# Recognizing the glycine cleavage system H protein with a helical minibinder

This site on the bacterial glycine cleavage system H protein mixes acidic and basic side chains with exposed backbone and nonpolar patches. A binder must cover the nonpolar surface while compensating the polar groups for any water it displaces. Here a 64-residue minibinder approaches the problem with its first helix.

Target sequence: MSYPDDRKYTDTHEWVIFDPEEATIGITDYAAHQLGELVYLELPDVGDRIEAGSECGVVESVKAANDVIAPISGEVTEINIAAVEEPKKVNDDPHGSGWLIKIKPDKPEQMRDLNNAAAYEELLGEE

Starting binder: SERERREARISLTDILFELLVEKWELSIMIEESGSGEDVEFLEREKAEVERGIAEVQEMIAELD

In silico complex, binder last:
């Protein structure tokens, strides 16, 4: 699969579209396929602070549950209520309308630690 | 070709992210400095970074 080139990716299969005023976070198509159809999302509250490298949410299928690991630190400004109400939306469009969290970044230098699309595709091929 | 355009978008997006981080860092340094000659220098540096951001964004937009 050719992954979108407008964002960066973690080694734990999260993506982030970065802007200094608002970053958007979700899980990759790879993560969504590994889990199967999602039935439950646990996301932070608006106003919570998340820390890069730490859990900021949970995605759960009938088969498994995975932590969502924050790619960068910041304050949560929005959560995807539509996805919380219907988790299958994450499976249907994980890189678009299936986004999870929006934040105001407060340590944007953390973007330097993340993979571009080519590096992420290479990571997936190493399995 | 599509492959060449994608490679260019990835490279330009990497450059864009670095410039956005640099702009943020300069903004913080300006806030912490208050006023004086140090602020004037930092504002000039920030303006150059902002120009670079605009140029890279335009290049990305032209790649479709």
């Amino acid at each position: 699969m050719s992954y979108p080139d407008d964002r960066k990716y973690t080694d734990t299969h999260e993506w982030v579209i970065f802007d200094p005023e608002e970053a958007t976070i979700g899980i990759t198509d790879y993560a969504a396929h590994q889990l199967g159809e999602l039935v439950y999302l646990e996301l932070p509250d608006v106003g919570d602070r998340i820390e890069a490298g730490s859990e900021c949410g949970v995605v759960e299928s009938v088969k498994a549950a995975n932590d969502v690991i924050a790619p960068i630190s910041g304050e949560v400004t929005e959560i995807n209520i539509a996805a919380v109400e219907e988790p299958k939306k994450v499976n249907d469009d994980p890189h678009g309308s299936g986004w999870l969290i929006k934040i105001k970044p407060d340590k944007p230098e953390q973007m330097r630690d993340l993979n571009n699309a080519a590096a992420y595709e290479e990571l997936l091929g190493e399995e | 070709s599509e492959r060449e355009r994608r490679e260019a978008r990835i490279s330009l997006t990497d450059i864009l992210f670095e410039l956005l981080v640099e702009k943020w860092e300069l903004s913080i340094m300006i806030e912490e400095s208050g006023s004086g000659e140090d602020v004037e220098f930092l504002e000039r540096e920030k303006a150059e970074v902002e120009r670079g951001i605009a140029e890279v964004q335009e290049m990305i937009a032209e790649l479709d």

Every structure and outcome described here is a model's prediction rather than an experimental finding. Each candidate derives from, and is compared with, the best design so far, called the working design.

## 1. R6Y/L20W

Binder Arg6 hydrogen-bonds to target Ser2 and the Tyr3 backbone and pairs with Glu121, while binder Leu20 rests on target Phe18 and Pro20. Should R6Y/L20W be adopted, the target is predicted to be held far more weakly.

No reliable bound arrangement emerges. Lost charge, added bulk or both could be responsible, and the starting design stays.

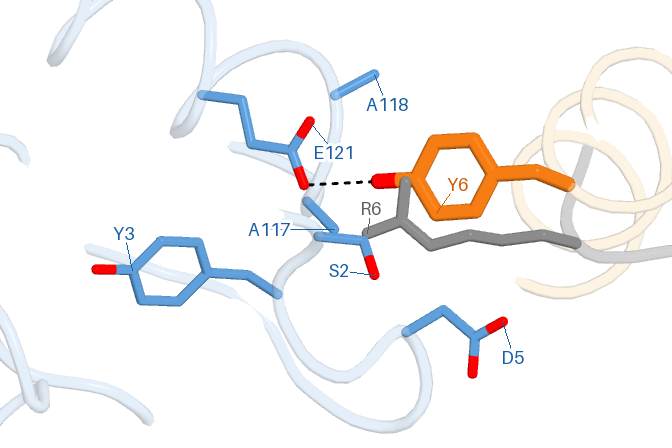
R6Y near target Ser2, Tyr3, Asp5 and Glu121, with the old side chain gray, the new one orange and target residues blue. Only one of the repeated predictions is pictured each time, with dashes for its possible hydrogen bonds; only those that persist from model to model count as bonds in the text.

## 2. F17Y/I28Q

Binder Phe17 lies against target Arg7, Lys8, Phe18 and Met111, whereas binder Ile28 has no lasting partner. The predicted call on F17Y/I28Q is that it greatly enhances binding.

Tyr17 keeps the ring contacts and adds hydrogen bonds to the backbone of target Asp6 and Phe18, while Gln28 remains free. Binder Thr13 now engages target Asp6 and the Asp5 backbone, and binder Ile10 reaches target Ala118. The new hydroxyl plausibly anchors the ring, although the changes are not separated here. Both are carried forward.

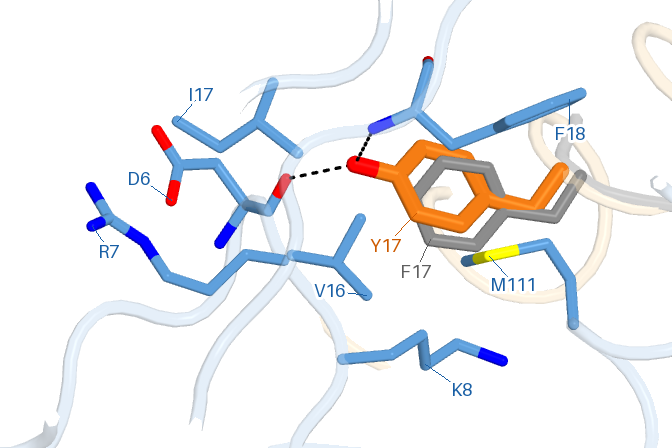
F17Y among target Asp6, Arg7, Lys8, Phe18 and Met111.

## 3. L20W

Binder Leu20 covers the nonpolar rings of target Phe18 and Pro20. With L20W, the binder is expected to bind more weakly than the working design.

Trp20 retains those partners and adds target Asp19, but binder Val21 slips off target Phe18 toward Glu109 and Arg112, and binder Trp24 loses target Pro20 and Asp106. The larger ring seems to gain its place at its neighbours' expense, so leucine stays.

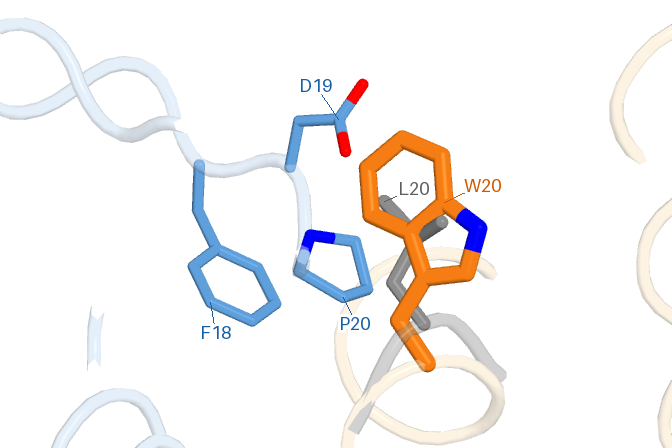
L20W beside target Phe18, Asp19 and Pro20.

## 4. R9A

Binder Arg9 lies along target Asp5 and forms a salt bridge with it. Should R9A be adopted, the modelled hold on the target will be weaker.

Alanine only grazes that aspartate, and binder Arg6 loses its own bridge to it. The arginines probably cooperate in securing this acidic loop, and Arg9 is retained.

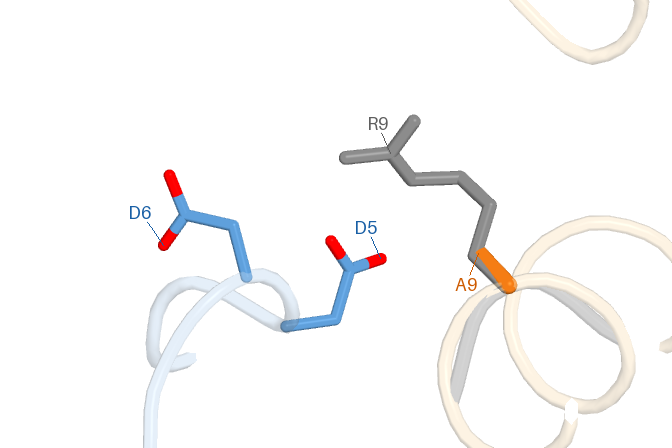
R9A beside target Asp5 and Asp6.

## 5. R9Y/L20Y

Binder Arg9 pairs with target Asp5, and binder Leu20 meets target Phe18 and Pro20. For R9Y/L20Y, the prediction is sharply reduced binding.

The candidate cannot be placed on the target with confidence and is dropped. Removing a charge at position 9 and enlarging position 20 echo earlier setbacks, but the share of each is unknown.

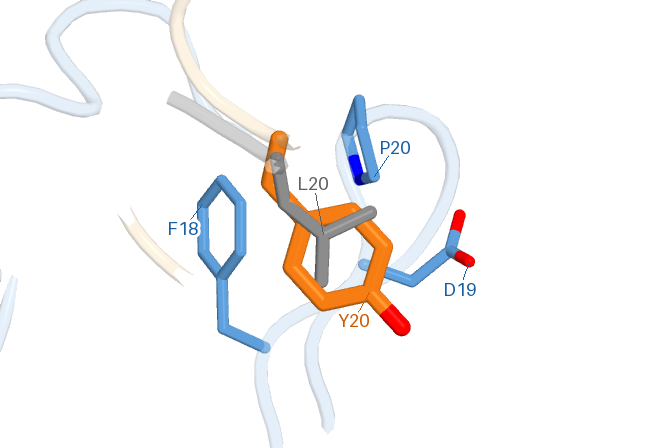
L20Y beside target Phe18, Asp19 and Pro20.

## 6. R6N

In the working design, Arg6 bridges target Asp5 and Glu121 and hydrogen-bonds to target Ser2 and the Tyr3 backbone. The R6N binder is computed to bind far more weakly.

Its position on the target is uncertain. Short, neutral asparagine presumably cannot link these acidic groups as arginine does, so Arg6 remains.

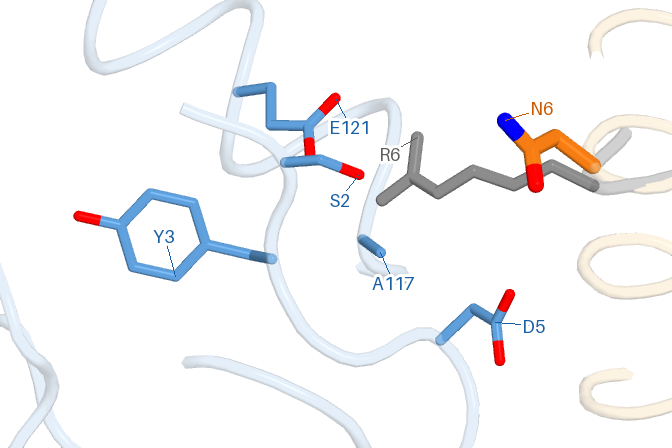
R6N overlaid on the earlier design's pose, near target Ser2, Tyr3, Asp5 and Glu121.

## 7. S27M

Binder Ser27, late in the first helix, makes no persistent contact. Should S27M be adopted, the target is expected to be held more tightly.

Met27 reaches target Pro20, as does binder Lys23. Binder Trp24 gains a hydrogen bond to the backbone of target Pro105, though binder Glu25 loses its bridge to target Arg112. Flexible, nonpolar methionine likely helps by covering the proline ring. The change joins the working design.

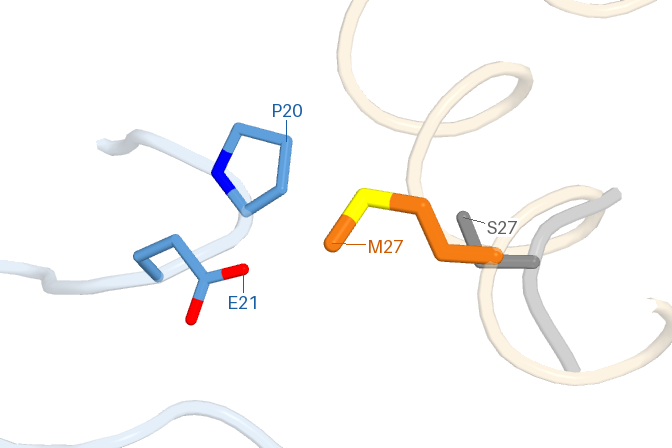
S27M near target Pro20 and Glu21.

## 8. D14N/E18Y

Binder Asp14 pairs with target Lys8 and hydrogen-bonds to Asn116, while binder Glu18 pairs with target Arg112. The predicted call on D14N/E18Y is that it greatly reduces binding.

Neither new residue keeps a partner, and binder Arg6 and Ile10 lose contact with target Asp5. Removing negative charge opposite basic residues may loosen the helix, though this candidate cannot apportion the loss. Neither change is kept.

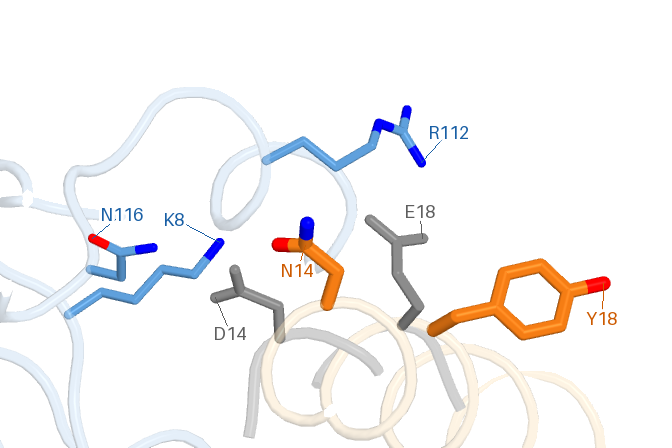
D14N/E18Y with target Lys8, Arg112 and Asn116.

## 9. D14T

Binder Asp14, the partner of target Lys8 and Asn116, now changes alone. With D14T, predicted binding is far weaker than that of the working design.

Thr14 holds neither partner, and binder Arg6 and Ile10 suffer the same losses as in the previous candidate. Polarity alone appears insufficient here, which suggests a need for the carboxylate. Asp14 stays.

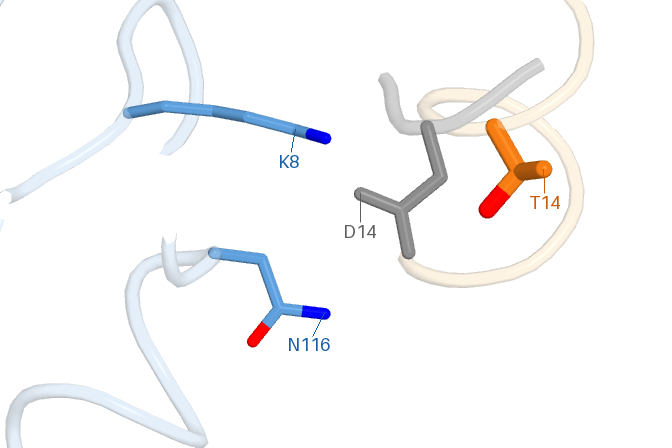
D14T with target Lys8 and Asn116.

## 10. R6G/Y17F

Binder Arg6 links target Tyr3, Asp5 and Glu121, and binder Tyr17 bonds to the backbone of target Asp6 and Phe18. Should R6G/Y17F be adopted, the computed grip will be far weaker.

Gly6 has no stable contact, and Phe17 keeps only target Met111. Both changes remove hydrogen-bonding groups, and glycine may also destabilize the helix, so either could contribute. The working design stands.

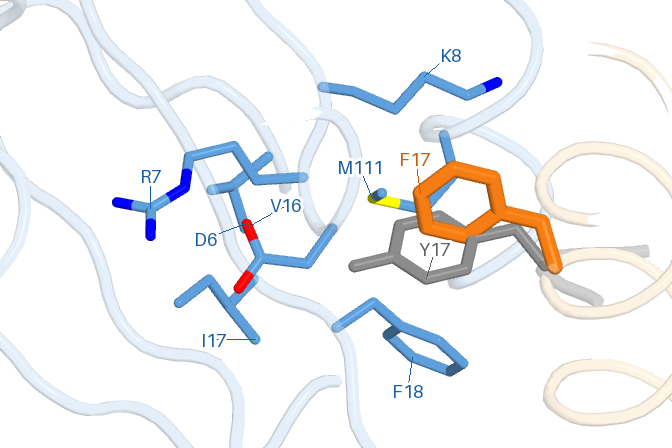
Y17F among target Asp6, Arg7, Lys8, Phe18 and Met111.

## 11. W24L

Binder Trp24 touches target Pro20, Asp106 and Pro108 and hydrogen-bonds to the Pro105 backbone. The prediction for W24L is that it enhances binding.

Leu24 gives up the hydrogen bond but settles among target Phe18, Pro20, Pro105 and Pro108. Among nearby shifts, binder Val21 gains target Met111, and binder Glu25 regains target Arg112. The smaller side chain probably fits this proline-rich patch more closely, and it is carried forward.

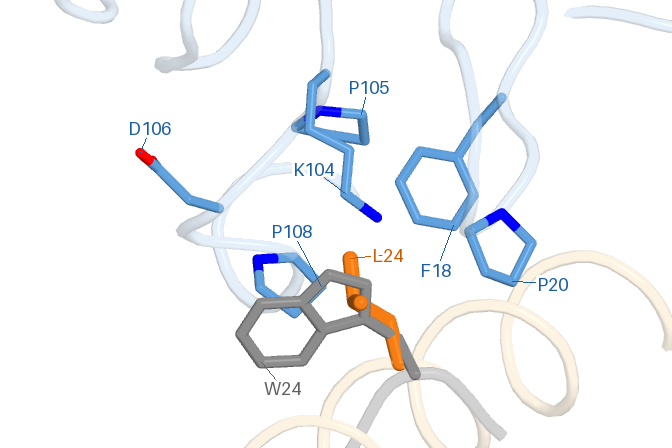
W24L among target Phe18, Pro20, Pro105, Asp106 and Pro108.

## 12. I53V

Binder Ile53 belongs to the second helix and lies away from the target. The I53V binder is expected to bind about as strongly as the working design.

Val53 is likewise remote. Binder Tyr17 picks up a contact with target Arg7 to no evident benefit, and the change is set aside.

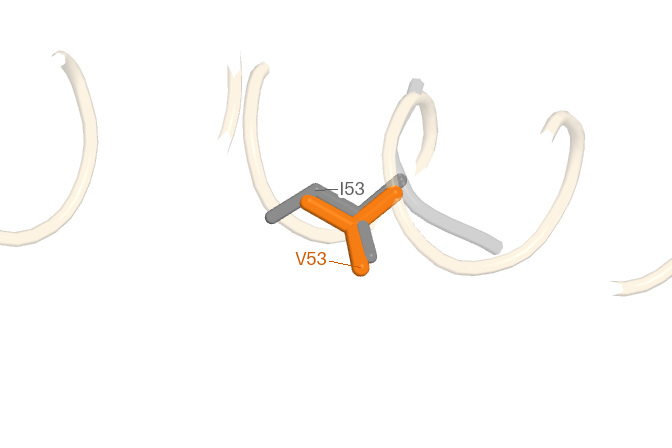
I53V, with no target residue near enough to draw.

## 13. E25M

Binder Glu25 bridges to target Arg112 but also sits near the like charge of target Glu109. Should E25M be adopted, the target is predicted to be held about equally tightly.

Met25 merely brushes target Pro108 and Arg112. Losing an attraction and relieving a repulsion may roughly cancel. Glu25 remains.

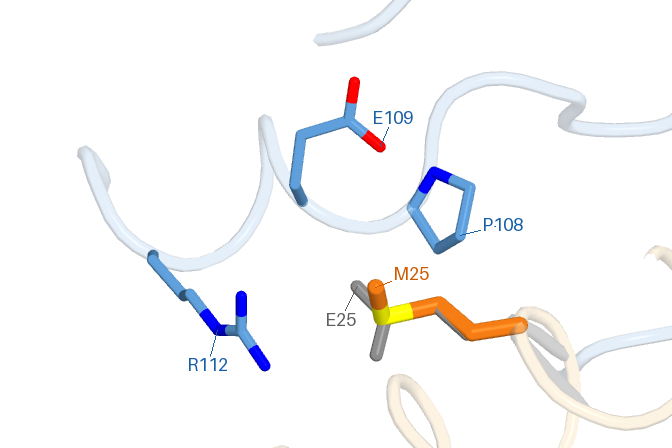
E25M near target Pro108, Glu109 and Arg112.

## 14. R6N

Binder Arg6 still contacts target Tyr3, Asp5 and Glu121, in a design that now carries Met27 and Leu24. Here the predicted call on R6N is greatly reduced binding.

Asn6 finds no lasting partner, and binder Ile10 and Thr13 lose contacts with target Asp5. Arginine apparently steadies this whole stretch of the interface, and it is kept.

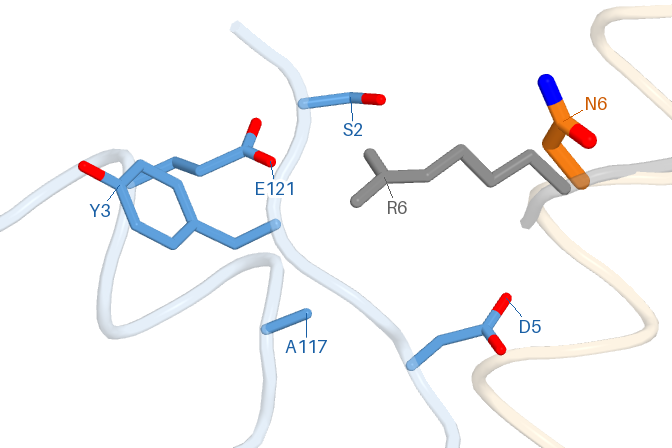
R6N near target Ser2, Tyr3, Asp5 and Glu121.

## 15. M29A

Binder Met29 is on the first helix but does not engage the target. With M29A, computed binding roughly matches that of the working design.

Ala29 is also unengaged, probably because this position faces away from the site. The change is not adopted.

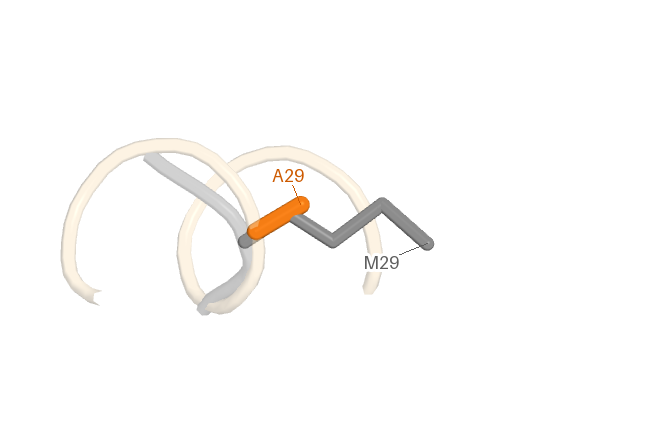
M29A, with no target residue close enough to show.

## 16. M29A/D38G

Neither binder Met29 nor Asp38, in the binder's second helix, has a regular target partner. Should M29A/D38G be adopted, the modelled hold will be about the same.

Both replacements stay outside the interface, which likely explains the tolerance. Neither is carried forward.

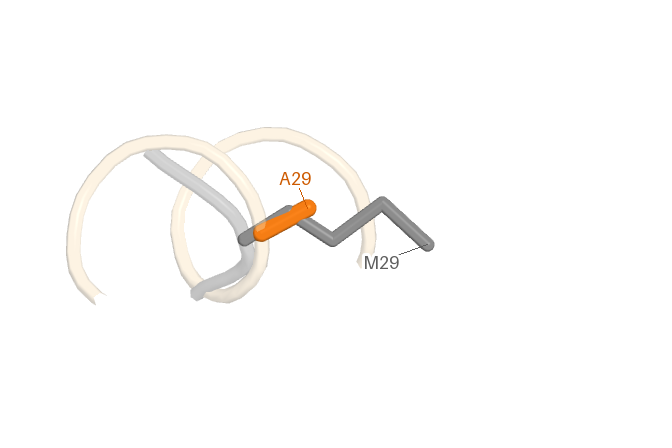
M29A, with no target residue within drawing range.

## 17. E18F

Binder Glu18 forms a salt bridge with target Arg112. The prediction for E18F is that it does essentially nothing to binding.

Phenylalanine makes no sustained contact, so the bridge appears dispensable. This points to D14N as the likelier cause of the loss in candidate 8, without proving it. Glu18 stays.

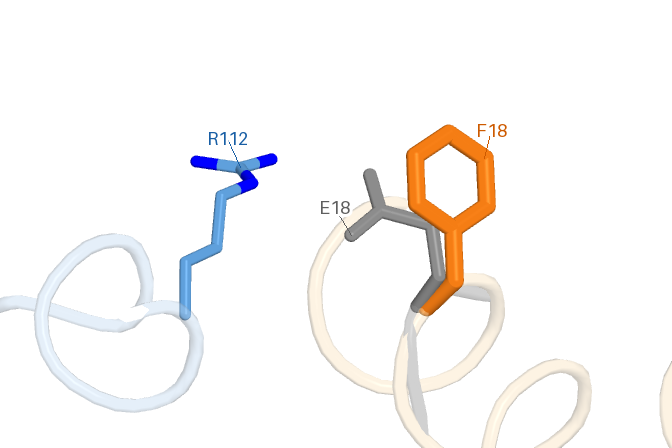
E18F beside target Arg112.

## What this target wants

The best design carries F17Y/W24L/S27M/I28Q and is predicted to bind far more strongly than the start, with a confidently modelled interface.

Final binder: SERERREARISLTDILYELLVEKLELMQMIEESGSGEDVEFLEREKAEVERGIAEVQEMIAELD

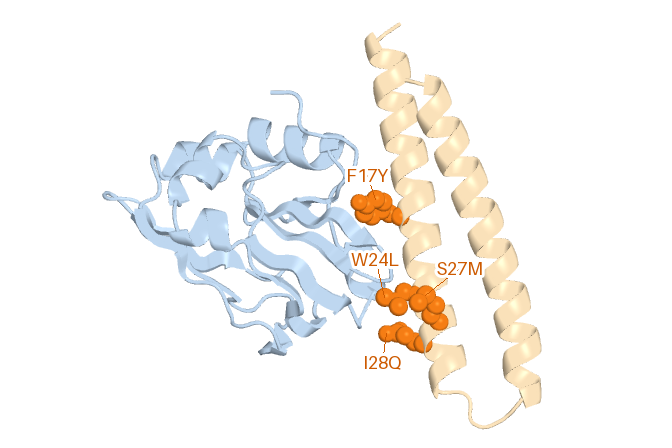
The final complex, with the target pale blue, the binder pale orange and side chains that differ from the start as orange spheres.

Early in the binding helix, the predictions favor matched charges. Arginines at binder positions 6 and 9 meet target Asp5, with the former also reaching target Glu121, and aspartate at 14 meets target Lys8 and Asn116. In the middle, they favor tyrosine at 17, which combines ring packing with hydrogen bonds to the target backbone. Its contribution is never isolated from other changes, and binder Gln28, which arrives with it, bonds to the backbone of target Asp106 in the final model.

Farther along, the predictions favor nonaromatic, nonpolar side chains: leucines at 20 and 24 and methionine at 27, covering target Phe18 and the nearby prolines. They disfavor neutral replacements at 6, 9 and 14, and bulky tryptophan at 20 or 24. Binder positions 18, 25, 29, 38 and 53 tolerate the changes tried, even where a salt bridge is lost, so a modelled contact alone does not show that a residue carries the interface.